Changing a nanobody's interface with a cupin

The nanobody covered a patch of strands and loops on a cupin from the Terrabacteria group. On this surface, leucine, alanine and proline side chains lay among charged arginines, glutamates and an aspartate, with stretches of backbone open to hydrogen bonding.

Target sequence, possibly one domain of the protein: MIARLALERSPERSLRDAGLNPQRWSAGPHAVFAPHSHAHNKRLFVLRGRIRFNDEWLEAPDGIRIPAGFEHSAVAGDHGVECIEAFEERR

Starting nanobody sequence: QVQLQESGGGLVQPGGSLRLSCAASGSTSSIYARGWYRQAPGKQRELVAAIFLTGSINYADSVKGRFTISRDNAKNTVYLQMNSLKPEDTAVYYCTAYDAEDHELYWGQGTQVTVSS

Predicted starting complex, target first:
């Protein structure tokens, strides 16, 4: 189950304060991310624009945690999206 | 960068109402979300309400049905209407703004809300 994350500061600082190694990426309008899963938990924040994960739209600065093994797909919004994410090494 | 100024805090009886305001000035063209957080003594800050660029709204479960966030884009101001106030709503309330250009969440200085009989 995807869970929402609270934000106190910048998304990057939030991930680094948790001891994670964040990476930024972007995608163009309507970009499609085929269904997949990851071996590790992943945290992600939207930095700009919006993206739909499965059935939930995220708008900057929304953040989520995707559990290990959880299948998800995504579609970028009309103006694309910029995200920052990090994998949890032990969960 | 953006500057935020809260107003409207104070002392109120249980069951009463207050309306908080947060005026934004400075660099506001890249603000994607506005919100309210609160912090009670000895507690962590918690999100109370957020309103996004699209008009989408999110509330903490503890305030749903009692609090309403709204905005006036012409005045660059967001409001928090707080009804049916309870002693557990006592906290410093902070307004926030997220700037998508520098990816930072900016905070006002806070306004005290005290709900006491």
């Amino acid at each position: 189950m995807i869970a929402r994350l609270a934000l106190e500061r910048s998304p990057e600082r939030s991930l680094r304060d948790a001891g994670l190694n964040p990476q930024r990426w972007s995608a163009g309008p309507h970009a499609v991310f085929a269904p997949h899963s990851h071996a590790h938990n992943k945290r992600l924040f939207v930095l700009r624009g919006r993206i739909r994960f499965n059935d939930e739209w995220l708008e900057a600065p929304d953040g989520i945690r995707i559990p290990a093994g959880f299948e998800h797909s995504a579609v970028a919004g009309d103006h694309g999206v910029e995200c920052i994410e990090a994998f949890e090494e032990r969960r | 960068q953006v500057q935020l100024q809260e107003s409207g805090g104070g002392l109120v009886q249980p069951g009463g109402s207050l309306r908080l305001s947060c005026a934004a000035s400075g660099s506001t063209s890249s603000i994607y979300a506005r919100g309210w957080y609160r912090q009670a003594p000895g507690k962590q800050r918690e999100l109370v309400a957020a309103i996004f660029l699209t008009g989408s709204i999110n509330y903490a479960d503890s305030v749903k049905g009692r609090f309403t966030i709204s905005r006036d884009n012409a005045k660059n101001t967001v409001y928090l209407q707080m009804n049916s106030l309870k002693p557990e709503d006592t906290a410093v309330y902070y307004c926030t703004a997220y700037d998508a250009e520098d990816h930072e969440l900016y905070w006002g200085q806070g306004t005290q809300v005290t709900v006491s009989s």

Every structure, and every gain, loss or tie in binding, was computed rather than measured. Residues are numbered sequentially along each chain, not by an antibody scheme.

In the starting model, all three of the binder's variable loops met the target. CDR1 lay against target Arg48 and Ala60, CDR2 against Glu59, Pro61 and Asp62, and CDR3 reached from Leu47 and its neighbours to the loop spanning Leu7 to Arg9. The binder's framework residues Tyr37 and Trp107 hydrogen-bonded to the backbone of that loop.

E104D on the binder sent predicted binding far below that of the starting design. Glu104, in CDR3, had only grazed target Ser10, yet with aspartate there the binder could not be placed reliably. The change kept the negative charge and shortened the side chain by one carbon. The contacts did not explain so large a loss, and Glu104 stayed.

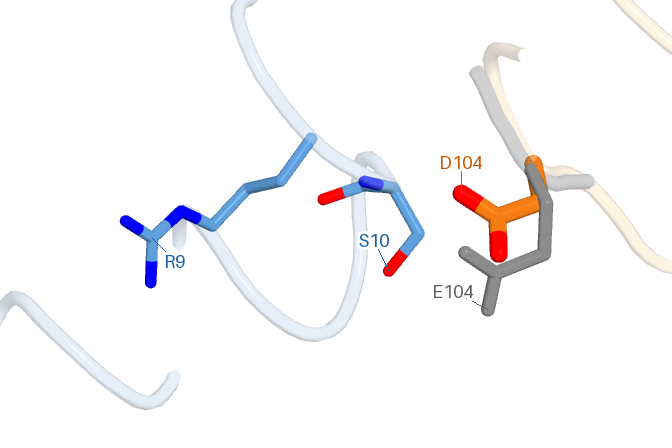
E104D beside target Arg9 and Ser10, with the old side chain in gray, the new one in orange and target residues in blue. Throughout, dashed lines are the polar contacts of just the one model drawn; a bond that most other predictions lack is treated as absent in the text.

The result for Y32R+F52L was that predicted binding deteriorated sharply. Tyr32 in CDR1 had hydrogen-bonded to target Arg48 and rested against it and Ala60, while Phe52 in CDR2 had covered target Glu59, Pro61 and Asp62. No dependable complex emerged. Arginine may have been repelled by target Arg48, but both aromatic rings were removed together, so neither change could be blamed alone.

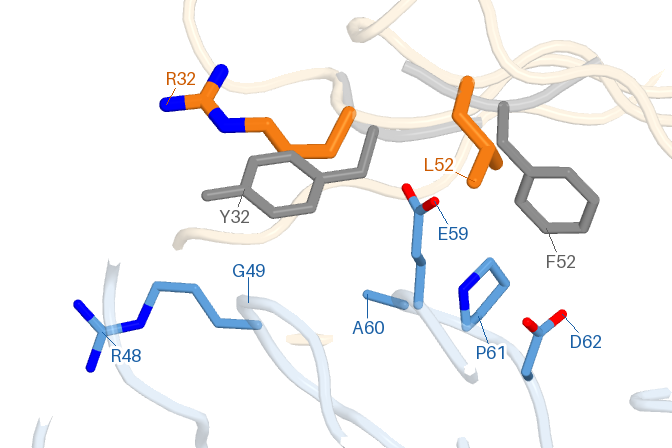
Y32R+F52L with target Arg48, Glu59, Ala60, Pro61 and Asp62.

With S56P+L105P in place, the target was predicted to be engaged far less well than by the best design so far, and the binder's position became uncertain. Ser56 in CDR2 had hydrogen-bonded to target Glu59, and Leu105 in CDR3 had lain along target Leu7, Glu8 and Arg9. Proline restricts the backbone and lacks an amide hydrogen, so either change might have distorted its loop as well as removing a contact.

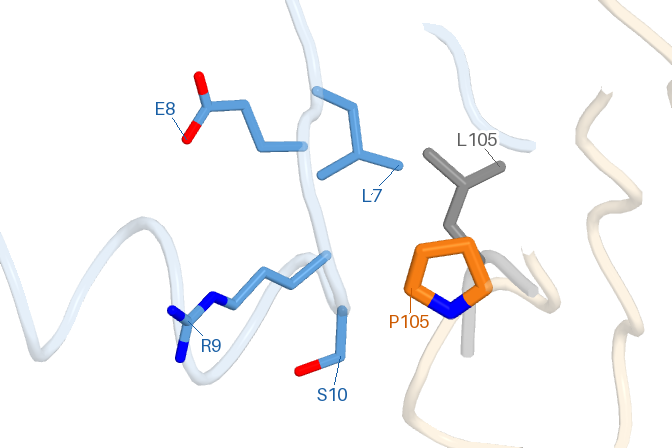
L105P, laid onto the earlier design's pose, with target Leu7, Glu8, Arg9 and Ser10.

The Y98H variant was predicted to bind the target far worse. Tyr98 in CDR3 had nestled against target Leu47, Ala60 and Pro61 and hydrogen-bonded to the Leu47 backbone. Histidine gave no convincing bound arrangement. Its smaller, more polar ring probably could not both cover that nonpolar patch and reach the backbone.

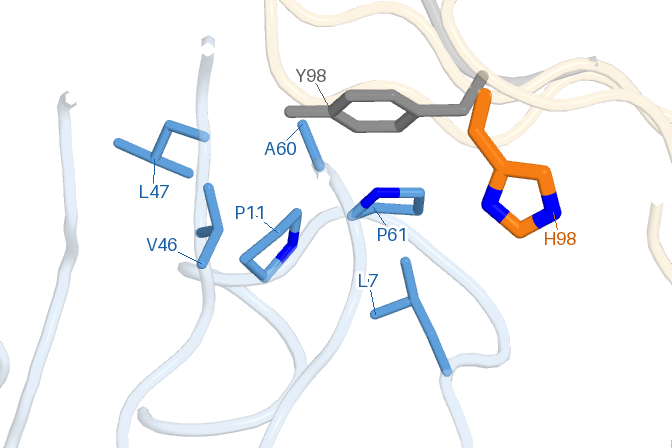
Y98H, laid onto the earlier design's pose, with target Leu47, Ala60 and Pro61.

The H103N variant was expected to bind about as avidly as the best design so far. His103 in CDR3 had leaned on target Leu47; asparagine kept that contact and added a hydrogen bond to target Arg24. Such a bond may do little more than replace one made to water, which could explain the tie. The change was not kept.

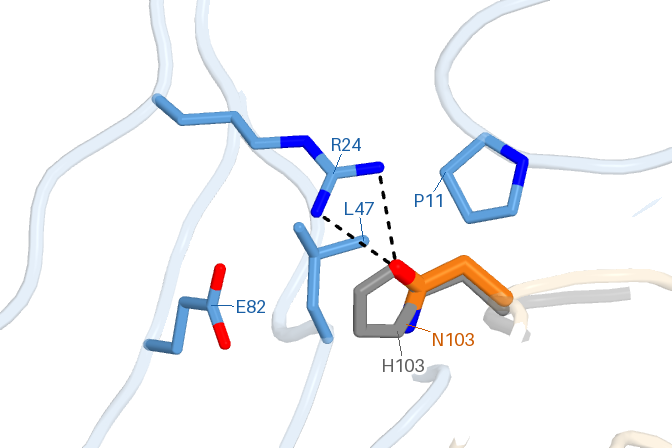
H103N with target Pro11, Arg24, Leu47 and Glu82.

What Y98K did to this binder was lower its predicted affinity greatly. No trustworthy complex remained from which to read new contacts. Lysine offered a flexible, charged chain where a flat ring had met target Leu47, Ala60 and Pro61, and burying a charge among those residues was probably costly.

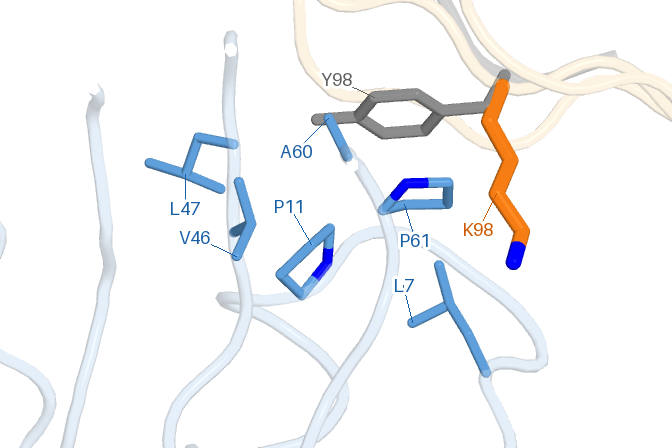
Y98K, laid onto the earlier design's pose, with target Val46, Leu47, Ala60 and Pro61.

Y98R on the binder put computed binding far below the best design so far. Arginine has a flat end group and can donate hydrogen bonds, so in principle it could have reached the backbone of target Leu47. The binder nevertheless found no clear placement, suggesting that those features could not make up for a charge and a different shape at this site.

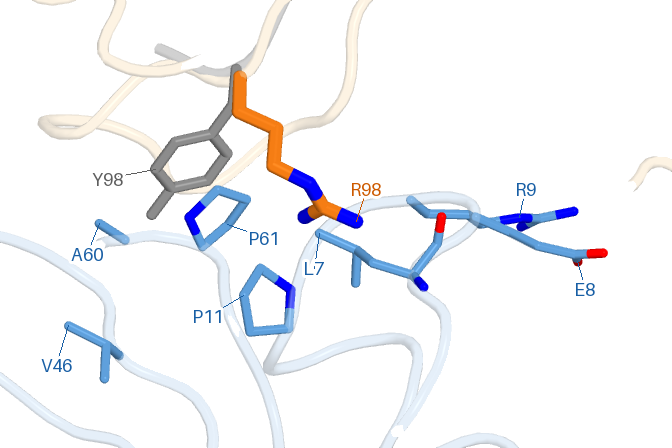
Y98R, laid onto the earlier design's pose, with target Leu7, Pro11, Val46, Ala60 and Pro61.

For F52L+Y98I, the finding was a steep deterioration in predicted binding. The binder's Phe52 and Tyr98 had both touched target Pro61, and without them the model was inconclusive about how the proteins met. Both replacements were hydrophobic but lacked a flat face, and isoleucine had no hydroxyl to offer the target's Leu47 backbone. Hydrophobicity alone seemed insufficient, though the two effects were not separated.

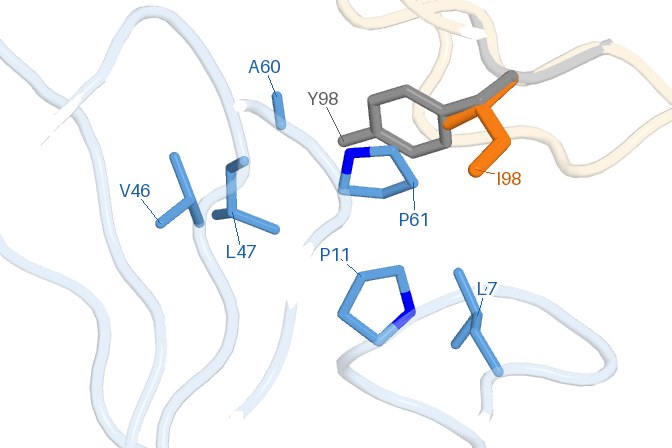
Y98I, laid onto the earlier design's pose, with target Leu47, Ala60 and Pro61.

With F52N in place, the target was predicted to be engaged about as well as before. Phenylalanine's broad contact with target Glu59, Pro61 and Asp62 narrowed to Glu59 alone, which asparagine both touched and hydrogen-bonded. Elsewhere, binder His103 gained a hydrogen bond to target Arg24, binder Ser56 lost its bond to Glu59, and binder Tyr32 stopped packing against target Arg48. Gains and losses apparently balanced, and the starting design remained the best so far.

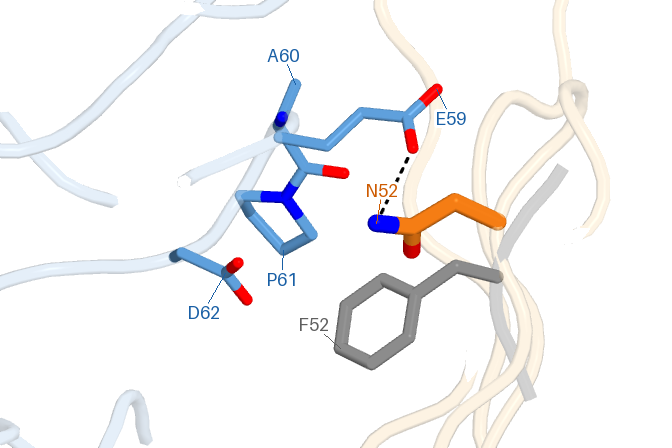
F52N with target Glu59, Ala60, Pro61 and Asp62.

The H103F variant was predicted to bind the target better. Histidine had touched only target Leu47, whereas phenylalanine spread across Arg24, Leu47 and Arg48. Arginines are charged at the tip, but their carbon chains and flat end groups make good partners for an aromatic ring. The wider packing probably supplied what asparagine's hydrogen bond had not. H103F was carried forward as the best design so far.

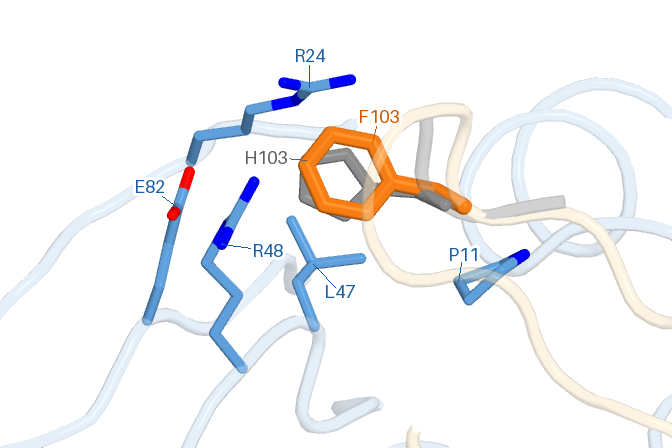
H103F with target Pro11, Arg24, Leu47, Arg48 and Glu82.

The T54E+S56N variant was expected to bind less avidly than the best design so far. Both CDR2 residues had hydrogen-bonded to target Glu59, and Thr54 had also pressed against it. Asn56 preserved its bond, but Glu54 left Glu59 and merely brushed target His79, plausibly because the two acids repelled each other. Binder Phe52 also lost contact with target Ala60 and Asp62, while binder Tyr32 shifted its packing from target Arg48 to Ala60. Neither change was kept.

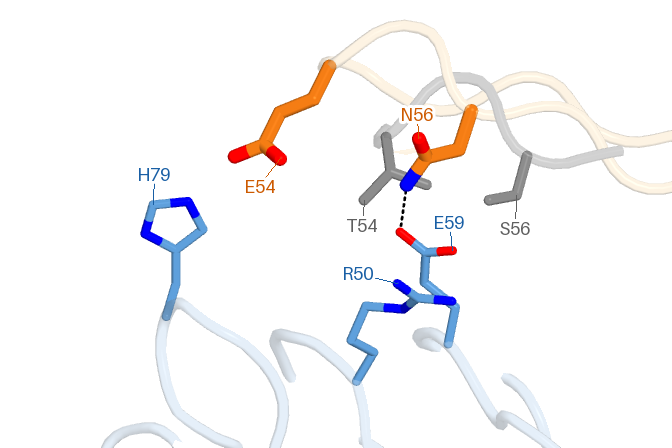
T54E+S56N with target Arg50, Glu59 and His79.

The effect of Y98F+F103Y was to lower predicted affinity drastically, leaving no well-defined complex. The pair removed the hydroxyl through which binder Tyr98 could bond to the target's Leu47 backbone, and added one to the ring lying against target Arg24, Leu47 and Arg48. The lost bond was a plausible cause, but crowding at position 103 could not be excluded.

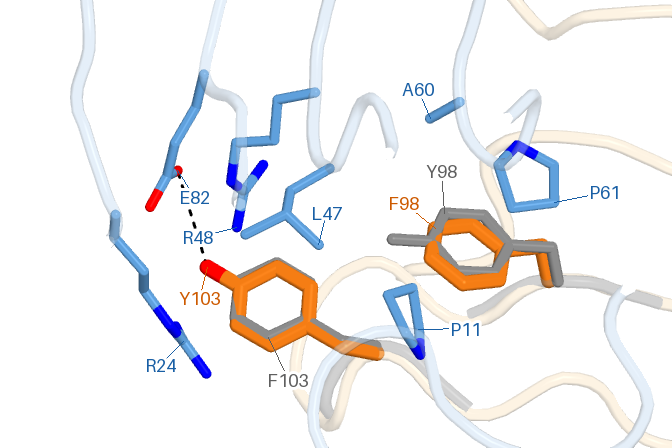
Y98F+F103Y with target Arg24, Leu47, Arg48, Ala60 and Pro61.

Y98D+F103L on the binder brought modelled binding far below the best design so far, with no reliable docking. Aspartate put a short, charged side chain where tyrosine had covered target Ala60 and Pro61, and leucine offered less surface to target Arg24, Leu47 and Arg48. Either could have weakened the hold of CDR3.

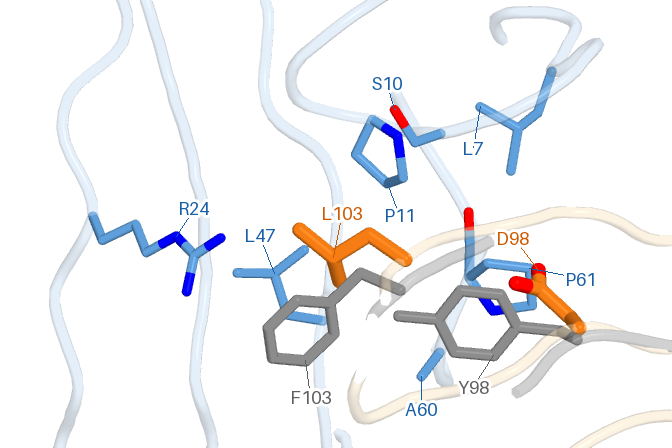
Y98D+F103L, laid onto the earlier design's pose, with target Arg24, Leu47, Ala60 and Pro61.

The upshot of Y32F+S56D was that predicted binding deteriorated. Binder Phe32 still lay against target Arg48 but no longer hydrogen-bonded to it. Binder Asp56 formed a salt bridge with target Arg50, yet sat against the like-charged Glu59, serine's former hydrogen-bond partner. Binder Phe52 also lost its contact with target Ala60. Repulsion may have outweighed the new salt bridge, although the pairing left the cause open. Both changes were dropped.

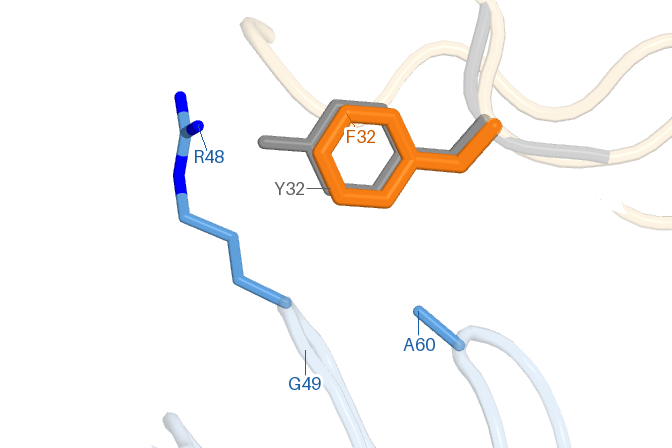
Y32F with target Arg48, Gly49 and Ala60.

With Y32I+Y98D in place, predicted engagement of the target was far worse than for the best design so far. The binder gave up the tyrosines that had bonded to target Arg48 and the Leu47 backbone, and its placement could no longer be trusted. Earlier variants made the loss of Tyr98 a sufficient explanation, leaving the effect of Ile32 unknown.

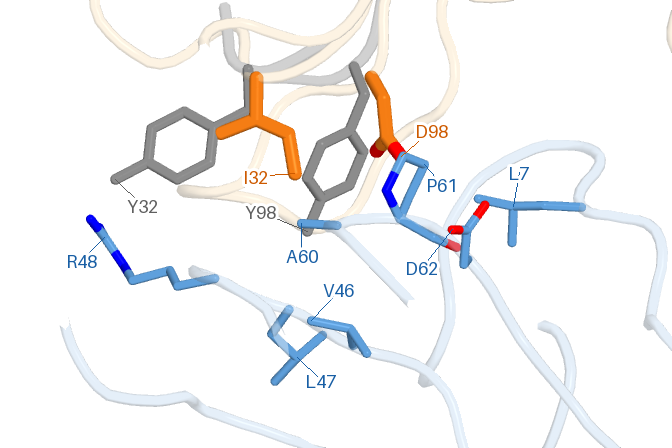
Y32I+Y98D, laid onto the earlier design's pose, with target Leu47, Arg48, Ala60 and Pro61.

The Y32H+S56R variant was predicted to bind the target better. Where serine had hydrogen-bonded to target Glu59, Arg56 formed salt bridges with both Glu59 and Asp62, despite approaching the target's positive Arg4. Binder His32 gave up tyrosine's hydrogen bond and only skimmed target Arg48 and Ala60. Binder Ala33 and Phe52 gained packing against target Pro61, and the backbone of binder Thr54 bonded to Glu59. In exchange, Phe52 left target Ala60, and binder Leu105 and Trp107 lost hydrogen bonds to the target backbone at Arg9 and Glu8. Charge pairing was a likely source of the gain, but the smaller residue at 32 might also have let the binder settle differently. Both changes were carried forward.

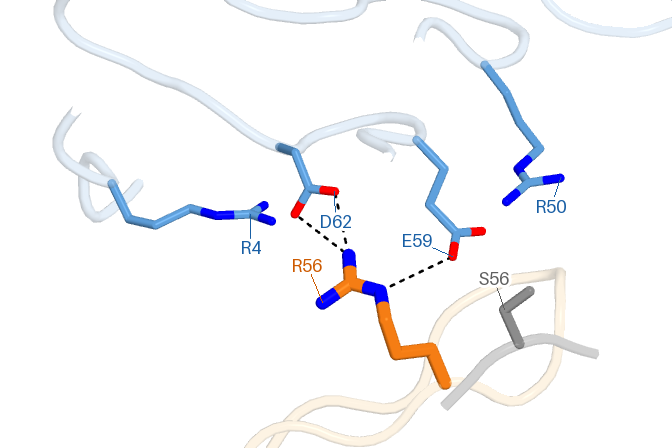
S56R with target Arg4, Arg50, Glu59 and Asp62.

The E101S variant was expected to bind much as the best design so far did. Glu101 in CDR3 had made only glancing contact with target Arg48, and serine made no lasting contact at all. The opposite charges had apparently contributed little, and the change was not kept.

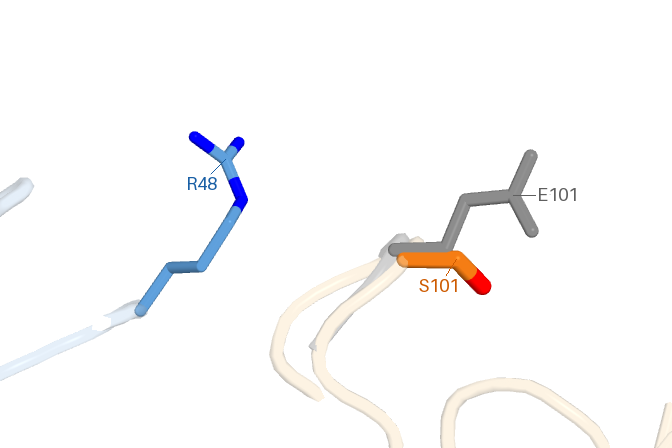
E101S with target Arg48.

The best design overall was therefore Y32H+S56R+H103F. It was predicted to bind far better than the starting nanobody, with moderate confidence in the modelled interface.

Final sequence: QVQLQESGGGLVQPGGSLRLSCAASGSTSSIHARGWYRQAPGKQRELVAAIFLTGRINYADSVKGRFTISRDNAKNTVYLQMNSLKPEDTAVYYCTAYDAEDFELYWGQGTQVTVSS

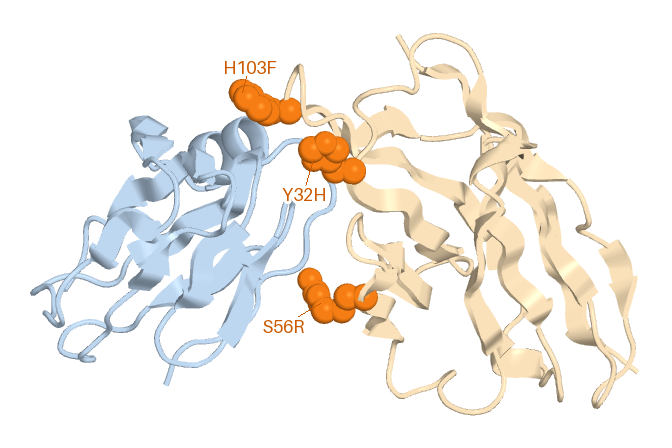
The whole final complex, with the target in pale blue, the binder in pale orange and side chains that differ from the start as orange spheres.

Against this target, the predictions favored aromatic side chains in CDR3. Binder Tyr98 ended up against target Pro11, Leu47, Ala60 and Pro61, bonded to the Leu47 backbone, and every variant lacking it fared far worse. At binder position 103, phenylalanine did better than histidine or asparagine, finally covering target Arg24, Leu47, Arg48 and Glu82. Around them, binder Tyr37, Leu105 and Trp107 held the target's Leu7 to Arg9 loop and the binder's Ala100 backbone bonded to target Arg48, though none of these was tested alone.

Facing target Glu59 and Asp62, the predictions favored hydrogen-bond donors and positive charge: threonine at binder position 54 and arginine at 56, the latter tested only alongside histidine at 32. Position 52 tolerated asparagine, and 101 tolerated serine. The predictions argued against replacing Tyr98 or shortening Glu104 to aspartate and, on the weaker evidence of paired changes, against prolines at 56 and 105 or acidic side chains beside the target's Glu59.